# Two Helices on RsbW: Learning an Interface One Replacement at a Time

The target is RsbW, a serine-protein kinase from Thermotogota; the chain used here may be one domain of it. In well-studied bacteria such as *Bacillus subtilis*, RsbW is known as an anti-sigma factor, a protein that holds a stress-response sigma factor in check.

Target, RsbW: MTERLSIEFNAIIDHVRVIRGALRSFLRSKEINATQVFDTELALSEAVVNVIKHTYRFEPTQTVYLTILWEPEERACTFLLEDSGKTVSPEKMLSRDLDDLKDHGLGVYIIKSLMDEVTYSPREDGSGNRLTMKKRFRP

The binder is a small protein of 71 residues whose contacts come from two helices.

Starting design: MKMTKEEIQALADELAELTDKKQKEADEIRRKYAPKLSKEIQRELAEALENGVRGPAIAAWKLLKKLEAQQ

In silico complex, binder last:
């Protein structure tokens, strides 16, 4: 049975630590080993920070939406990270430019390195953006 | 001498806890000083503090990946 955990929070960087703790507890409850938990926390942290920093420019009244789906047969998580910012082309959001690798491209590179699937799209209702990340966990 | 899988997992847990502590400390610094700053400088402080947490976390990831590859 697919499990769902949905978390809505304002765009305050302090919440990144809270989200990491929640993710860690969730993945440990699925008996995911610590190195894969660390990888997943790092990727999700990079993604959430990217929204707060680049999409919302640290405006704390903005809202971040995170949905975590657990698929037990696959032993996989799907993360839906949504914002209410202006739509940005997937190429610009996911691009890796050598001049930008210090701050922006490295985060996207890390996400793509750690996740099995990464897709950037509009939200279903057209009110913002959605980053979809999926990871299948090894035994 | 080679680390066991259990030891690598224990190290990963400790590195995650260290990352949490660093992030908590960064948050405390930001809360203390941000009210004294313009919005522009607040963003610069937040970015500097986040980079200070992020760098060590990436280094920890690279270390853990290297240790796993030696298994």
């Amino acid at each position: 049975m697919t499990e769902r955990l949905s978390i809505e929070f304002n765009a305050i960087i302090d919440h990144v630590r809270v989200i990491r703790g929640a993710l860690r507890s969730f993945l440990r409850s699925k008996e995911i080993n610590a190195t894969q938990v660390f990888d997943t926390e790092l990727a999700l942290s990079e993604a959430v920070v990217n929204v707060i920093k680049h999409t919302y420019r640290f405006e704390p009244t903005q809202t971040v939406y995170l949905t975590i789906l657990w698929e037990p047969e696959e032993r996989a998580c799907t993360f839906l990270l949504e914002d209410s910012g202006k739509t940005v082309s997937p190429e610009k959001m996911l691009s890796r430019d050598l001049d930008d690798l210090k701050d922006h491209g490295l985060g996207v590179y890390i996400i793509k390195s750690l996740m099995d699937e990464v897709t950037y799209s509009p939200r279903e209702d057209g009110s913002g953006n959605r980053l979809t990340m999926k990871k299948r966990f090894r035994p | 001498m080679k680390m066991t899988k259990e030891e690598i997992q224990a190290l990963a847990d400790e590195l995650a806890e260290l990352t949490d502590k660093k992030q908590k400390e960064a948050d405390e610094i930001r809360r203390k000083y941000a009210p004294k700053l313009s919005k522009e400088i607040q963003r610069e402080l937040a970015e500097a503090l986040e980079n200070g947490v992020r760098g060590p976390a990436i280094a920890a990831w690279k270390l853990l990946k290297k240790l796993e590859a030696q298994q």

Everything below, structures and outcomes alike, came out of computer models, and no experiment has yet checked any of it.

In the starting model, helix 1 of the binder ran past several kinds of target surface. Near its beginning, Q9 hydrogen-bonded to T35 and to the backbone of A34 and T35, with A12 tucked against the same two residues. Further along, the binder's D13 and D20 faced a row of target arginines: D13 paired with R28, and D20 with R20 and R24. Toward the far end, the binder's R30 and R31 both formed salt bridges with the target's D14, while D27 sat close to that same acid.

Helix 2 supplied much of the greasy contact. W61 lay against the target's F38, L42, I110 and L114, with A60 and L64 also touching F38 and I58 touching I110. A46 and R43 met F58, E47 paired with K53, and R54 paired with E46. E68 hydrogen-bonded to T35.

Each mutant below was compared with the best design so far, which changed only when a mutant was predicted to beat it.

## D13→K and R30→I

If this binder is edited by D13→K and R30→I together, the prediction is that it will bind the target much less strongly. The best design so far stayed as it was. Both positions are on helix 1, and both had made salt bridges: D13 with the target's R28, R30 with its D14. The mutant's modelled placement was too uncertain to read new contacts from. A likely reason is charge, since lysine would face an arginine and isoleucine cannot pair with an acid, but the two effects were not separated.

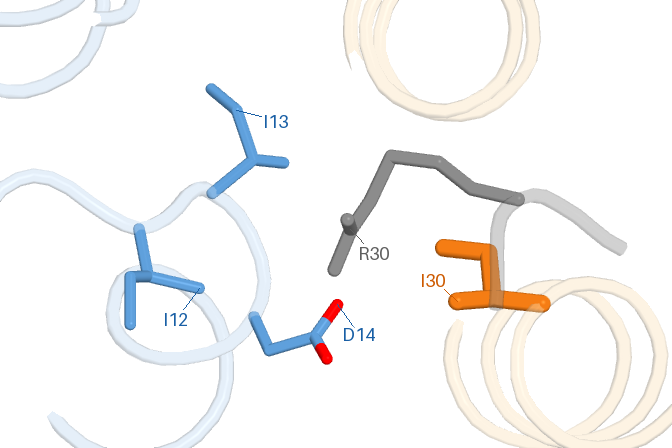
The R30→I replacement on the binder (old side chain gray, new one orange) beside the target's I12, I13 and D14 (blue). Dashes in these pictures mark polar contacts in a single prediction; the description keeps to bonds found in a majority of the models.

## R30→E and I58→V

Computed R30→E with I58→V against the best design so far: strongly negative for predicted binding, so the pair was not carried forward. R30, on helix 1, had paired with the target's D14; I58, on helix 2, had rested against I110. No reliable pose emerged for the mutant. Glutamate would set a negative charge near D14, which probably hurt, while valine is merely a smaller greasy side chain. Still, the pair was tested as a unit, and the blame cannot be assigned.

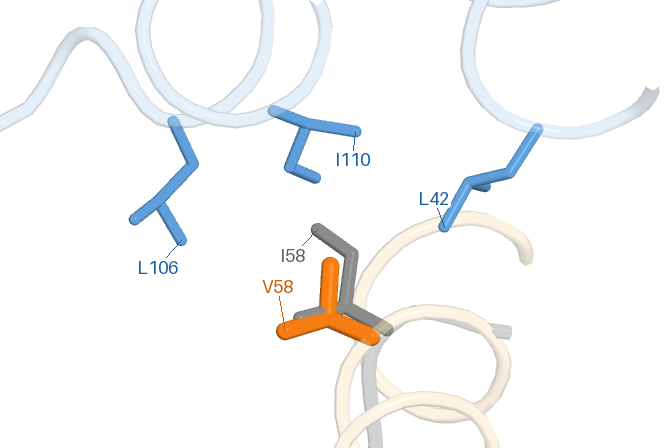
The I58→V replacement beside the target's L42, L106 and I110.

## E17→Y and A60→L

Predicted binding after E17→Y and A60→L: greatly reduced, tentatively. The best design so far was kept. On helix 1, E17 had no lasting contact with the target. On helix 2, A60 was a small residue nestled against the target's F38. The model could not place this mutant with confidence. Leucine may have been too large for the space beside F38, but tyrosine arrived in the same mutant and could equally be responsible.

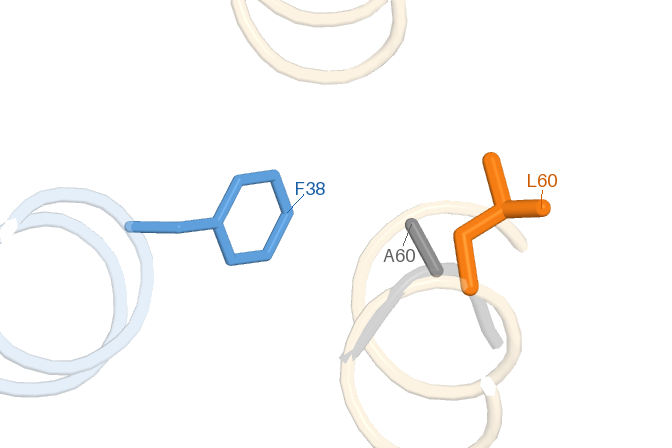
The A60→L replacement, laid onto the earlier design's pose, beside the target's F38.

## A34→E and Q70→E

If this binder is edited by A34→E and Q70→E, it is predicted to bind the target more strongly. This mutant became the best design so far. A34 lies near the end of helix 1 and Q70 near the end of helix 2, and neither touched the target before or after. The one recorded shift was that the binder's R31 no longer sat close to the target's R17, a pairing of like charges. That may have helped a little, but the contacts do not really explain the gain, nor show which glutamate mattered.

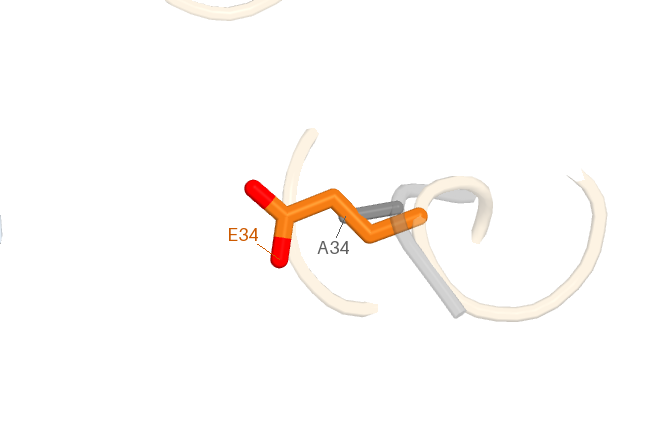
The A34→E replacement, with no target residue close enough to be drawn.

## A16→G

Computed A16→G against the best design so far: flat for predicted binding. The replacement was not carried forward. A16 sits mid-helix 1, where its small side chain rested against the target's F38. Glycine kept only faint contact with F38, R20 and R24. Over on helix 2, W61 gave up its contact with F38 and gained one with I110. Losing a single methyl group is a small change, and the exchange at W61 may have balanced it.

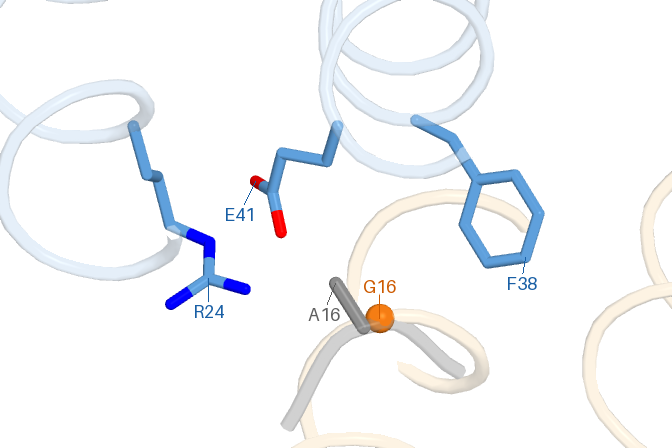
The A16→G replacement beside the target's R24, F38 and E41.

## D20→S and L64→V

Predicted binding after D20→S and L64→V: greatly reduced, tentatively. The best design so far did not change. D20, on helix 1, had formed salt bridges with the target's R20 and R24 and lain against R17, despite having the acidic E41 nearby. L64, on helix 2, had covered part of F38. The mutant's pose was not dependable. Serine has no charge to offer those arginines, a plausible cause, though the trimmed side chain at 64 may have contributed.

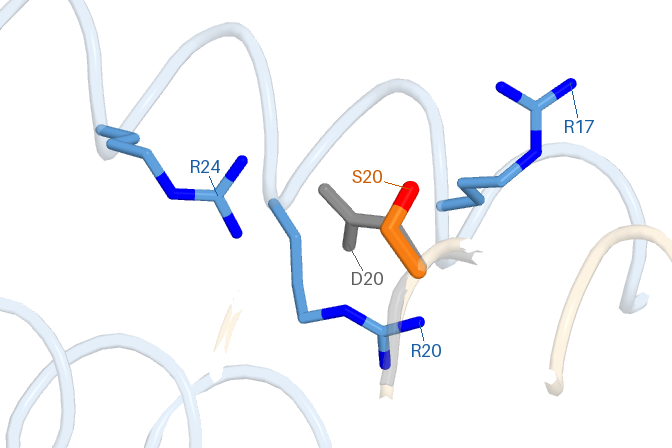
The D20→S replacement, laid onto the earlier design's pose, beside the target's R17, R20 and R24.

## D27→N

If this binder is edited by D27→N, it is predicted to bind the target more strongly. The mutant became the best design so far, now carrying A34→E, Q70→E and D27→N. D27, on helix 1, had been an acid pressed against another acid, the target's D14. Asparagine stayed in contact with D14 but without the negative charge, and easing that repulsion is the likely reason for the gain. Nearby, the binder's D20 changed partners, leaving R20 and R24 for R17 and moving away from E41.

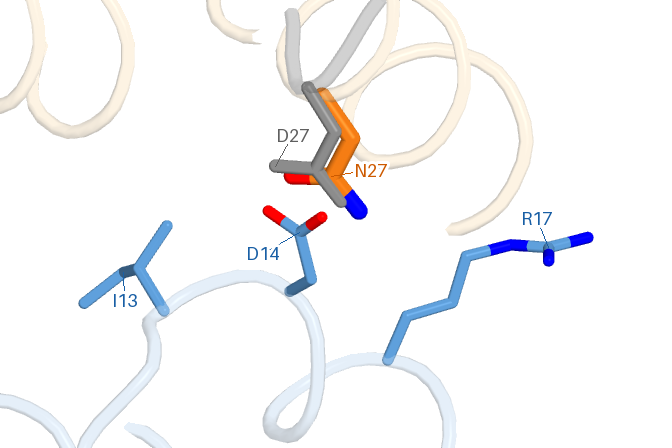
The D27→N replacement beside the target's I13, D14 and R17.

## N51→F

Computed N51→F against the best design so far: strongly negative for predicted binding, and the replacement was dropped. N51 is on helix 2, where it only grazed the target's K53. Phenylalanine made no lasting contact at all. Elsewhere, D20 swung back from R17 to R20 and R24, near E41 again, and W61 lost its hold on F38. A large greasy side chain with no partner probably fits poorly here, though the contacts do not account for so large a drop.

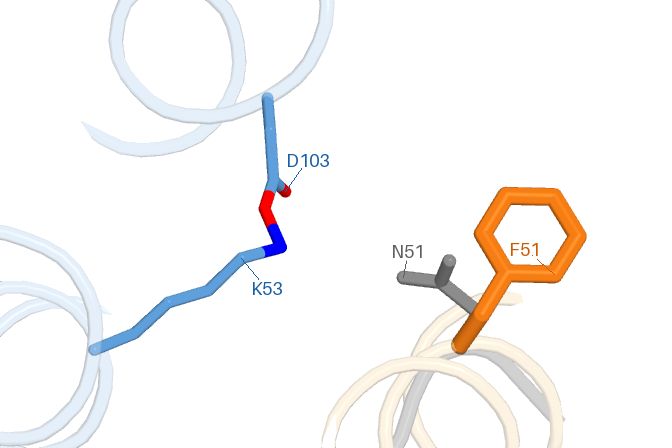
The N51→F replacement beside the target's K53 and D103.

## A46→Q and E50→R

Predicted binding after A46→Q and E50→R: greatly reduced, tentatively. The best design so far remained in place. Both residues are on helix 2. A46 had sat snugly against the target's F58, and E50 against V49. No trustworthy pose was found for the mutant. Glutamine is longer and more polar than alanine, which may suit the aromatic F58 less well, but E50→R reversed a charge at the same time, so neither can be singled out.

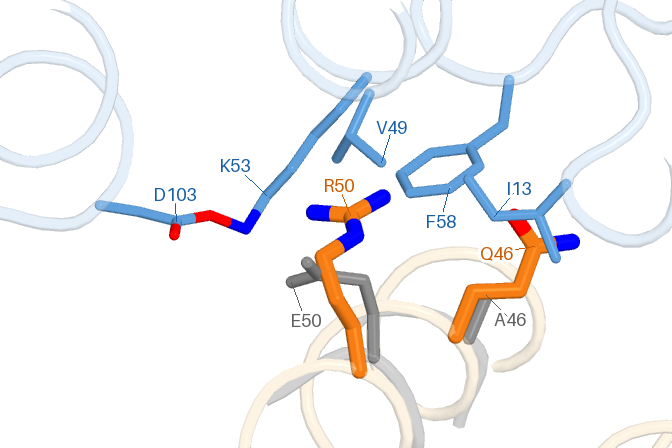
The A46→Q and E50→R replacements, laid onto the earlier design's pose, beside the target's I13, V49, K53, F58 and D103.

## D20→Y

If this binder is edited by D20→Y, the prediction is that it will bind the target much less strongly. The best design so far was retained. D20 had by now settled into a salt bridge with the target's R17. Tyrosine still lay against R17 and hydrogen-bonded to it, and N27 even gained a hydrogen bond to the backbone of D14. Those contacts evidently did not compensate. The likeliest reason is the missing negative charge, which tyrosine cannot supply to this arginine-rich patch.

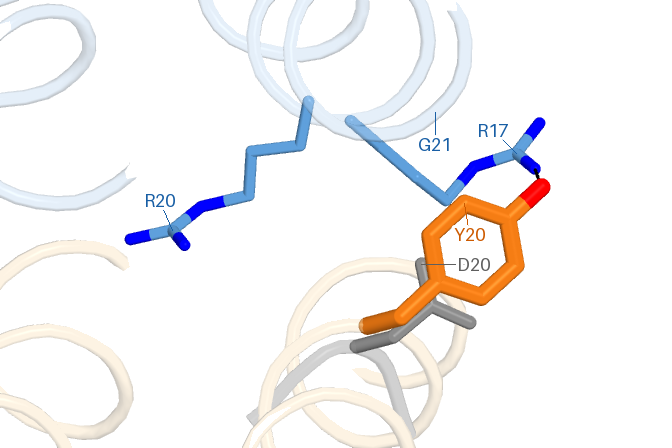
The D20→Y replacement beside the target's R17, R20 and G21.

## E17→K and K65→R

Computed E17→K with K65→R against the best design so far: strongly negative for predicted binding. Neither was carried forward. E17, on helix 1, had brushed the target's R24, and lysine lost even that. K65, on helix 2, had no steady contact, and neither did arginine. Two contacts vanished elsewhere: D20 with R17, and W61 with F38. Adding positive charge near R24 may have been unwelcome, but the pair was not split, and the direct contacts explain little.

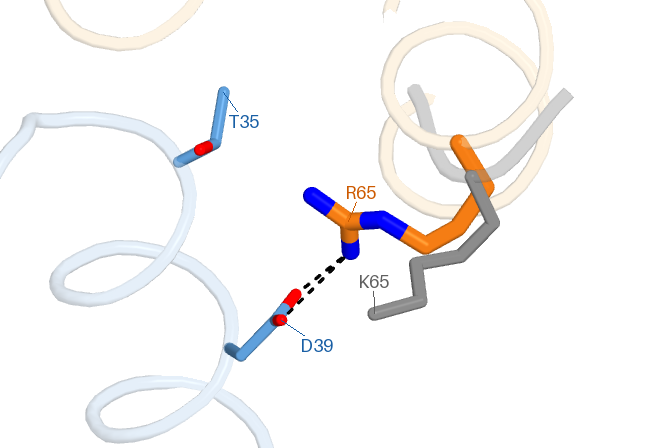
The K65→R replacement beside the target's T35 and D39.

## E68→Y

Predicted binding after E68→Y: greatly reduced, tentatively. The best design so far stood. E68, near the end of helix 2, had both touched the target's T35 and hydrogen-bonded to it. Tyrosine kept the touch but not the hydrogen bond. At a distance, W61 lost F38, and the binder's E47 came close to the target's D103, acid to acid. The lost hydrogen bond is a reasonable partial explanation for the decline.

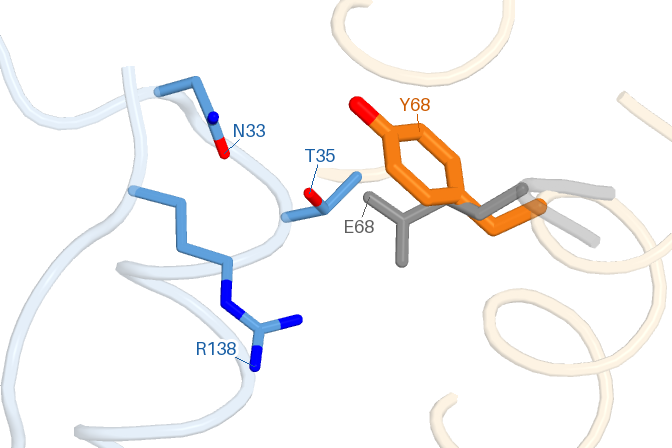
The E68→Y replacement beside the target's N33, T35 and R138.

## R43→D and R54→H

If this binder is edited by R43→D and R54→H, it is predicted to bind the target much less strongly. The best design so far was left unchanged. On helix 2, R43 had leaned on the target's F58, with R57 close by, and R54 had formed a salt bridge with E46. The mutant could not be posed reliably. Histidine is smaller than arginine and often uncharged, so it would probably pair less well with E46, but the share owed to R43→D is unknown.

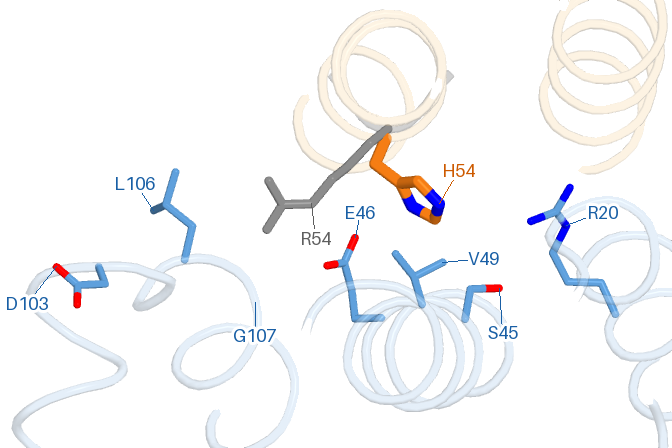
The R54→H replacement beside target residues including E46, V49, D103 and L106.

## D13→P

Computed D13→P against the best design so far: strongly negative for predicted binding, so D13 stayed. In the best design so far, this helix 1 residue paired with two target arginines, R24 and R28. No clear pose came back for the mutant. Proline carries no charge and tends to disrupt a helix when placed inside one, so it probably cost both the salt bridges and the shape that presents them.

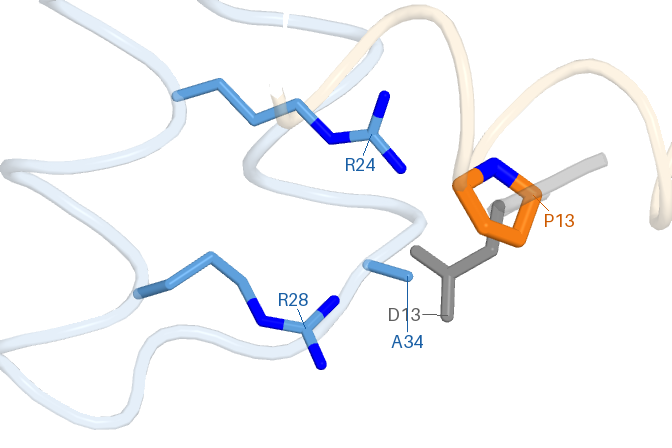
The D13→P replacement, laid onto the earlier design's pose, beside the target's R24, R28 and A34.

## A12→V

Predicted binding after A12→V: greatly reduced, tentatively. The replacement was not kept. A12, on helix 1, had fitted against the target's A34 and T35. Valine stayed on A34 but reached F38 instead of T35. Meanwhile the neighboring Q9 lost its hydrogen bonds to the backbone of A34 and T35, along with its contact with N33. The bulkier side chain probably disturbed this close fit, and its new contact with F38 did not make up for it.

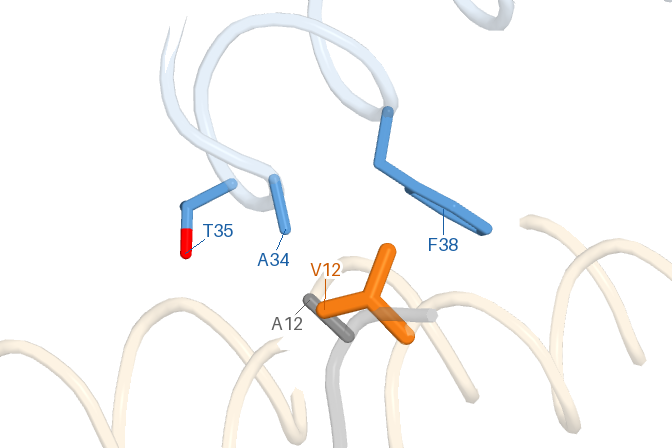
The A12→V replacement beside the target's A34, T35 and F38.

## R54→K

If this binder is edited by R54→K, the prediction is that it will bind the target much less strongly. The best design so far kept its arginine. R54, on helix 2, had lain along the target's E46 and formed a salt bridge with it. The mutant's pose was too unsure to show what lysine did. Since lysine is also positively charged, charge alone seems not to be enough here; arginine's larger, flatter end group may matter.

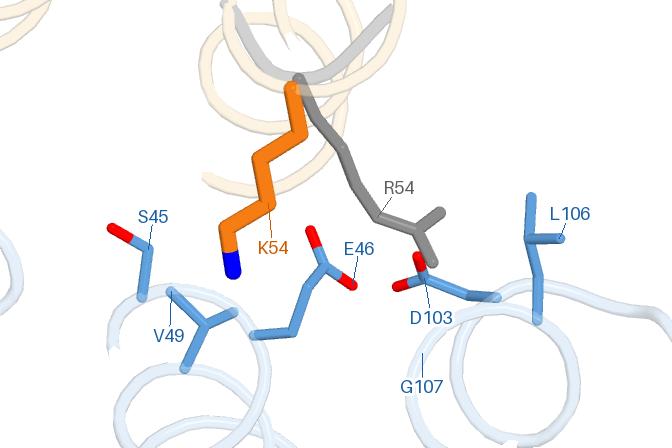
The R54→K replacement, laid onto the earlier design's pose, beside target residues including E46, V49, D103 and L106.

## A12→Q and A60→L

Computed A12→Q with A60→L against the best design so far: strongly negative for predicted binding, and the pair was set aside. A12 had its close fit with the target's A34 and T35, and A60 its contact with F38. No confident placement was available for the mutant. Both replacements put a longer side chain where a small one had fitted, so crowding is a fair guess, without showing which did more harm.

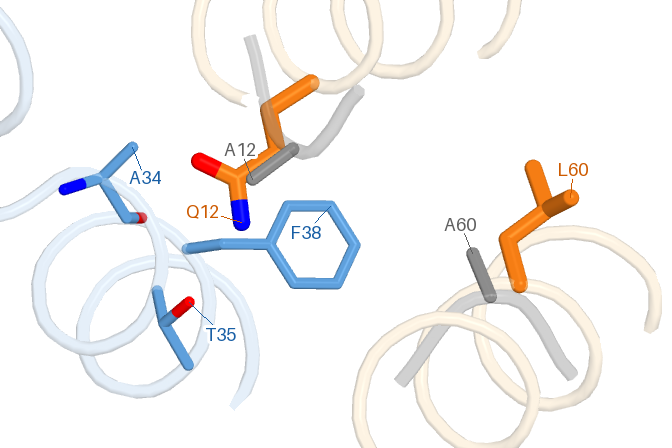
The A12→Q and A60→L replacements beside the target's A34, T35 and F38.

## T19→V

Predicted binding after T19→V: improved, tentatively. The mutant became the best design so far. T19, on helix 1, had rested against the target's R20. Valine turned up against F38 instead, joining a greasy contact that A16, A60, W61 and L64 already shared. Q9 shifted its contact from A34 to T35, and D20 no longer lay against R17. Valine is more hydrophobic than threonine, which probably suits the aromatic F38 better.

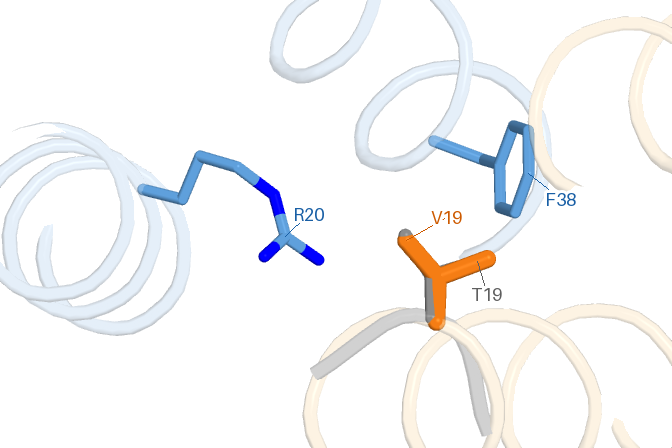
The T19→V replacement beside the target's R20 and F38.

## The final design

The best design overall was this last mutant, carrying T19→V, D27→N, A34→E and Q70→E. It was predicted to bind far more strongly than the starting design, and its modelled interface was a confident one.

Final design: MKMTKEEIQALADELAELVDKKQKEANEIRRKYEPKLSKEIQRELAEALENGVRGPAIAAWKLLKKLEAEQ

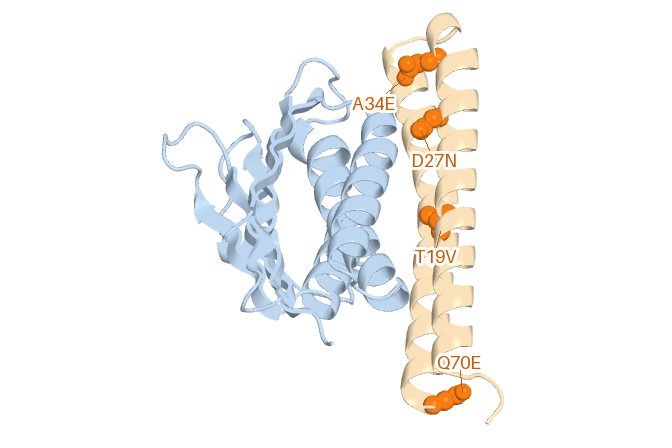
The whole final complex, with the target in pale blue, the binder in pale orange, and the side chains that differ from the starting design as orange spheres.

## What this target wants from a binder

The predictions favor a greasy cluster around the target's F38. In the final model, A16, V19, A60, W61 and L64 all met it, and W61 also reached L42, I110, S113 and L114. Valine at 19 was favored over threonine. Small residues look best at 12, where valine alone was costly, and perhaps at 60, where leucine appeared only in losing pairs. Position 16 tolerated glycine without clear gain or loss.

Along the target's arginines, the predictions favor acids. D20 is the clearest case: tyrosine alone was strongly disfavored, and serine lost as part of a pair. D13 should also stay, since proline was costly and lysine was in a losing pair. Near the target's D14, the reverse holds. Neutral asparagine was preferred to aspartate at 27, and arginine at 30 is probably worth keeping, though both of its replacements were tested alongside others.

On helix 2, R54 seems to need to be arginine itself. In the final model it paired with the target's E46 and D103, and even lysine was predicted to be much worse. E68 is best left able to hydrogen-bond to T35, as Q9 does from helix 1. A46, E50 and R43 are safest unchanged, although the evidence comes only from pairs.

What to avoid, then, is matching charges face to face, bulk where a small residue fits closely, and a large aromatic at 51, where it found no partner. The gain from A34→E and Q70→E is a reminder that positions away from the interface can matter too, for reasons the contacts do not reveal.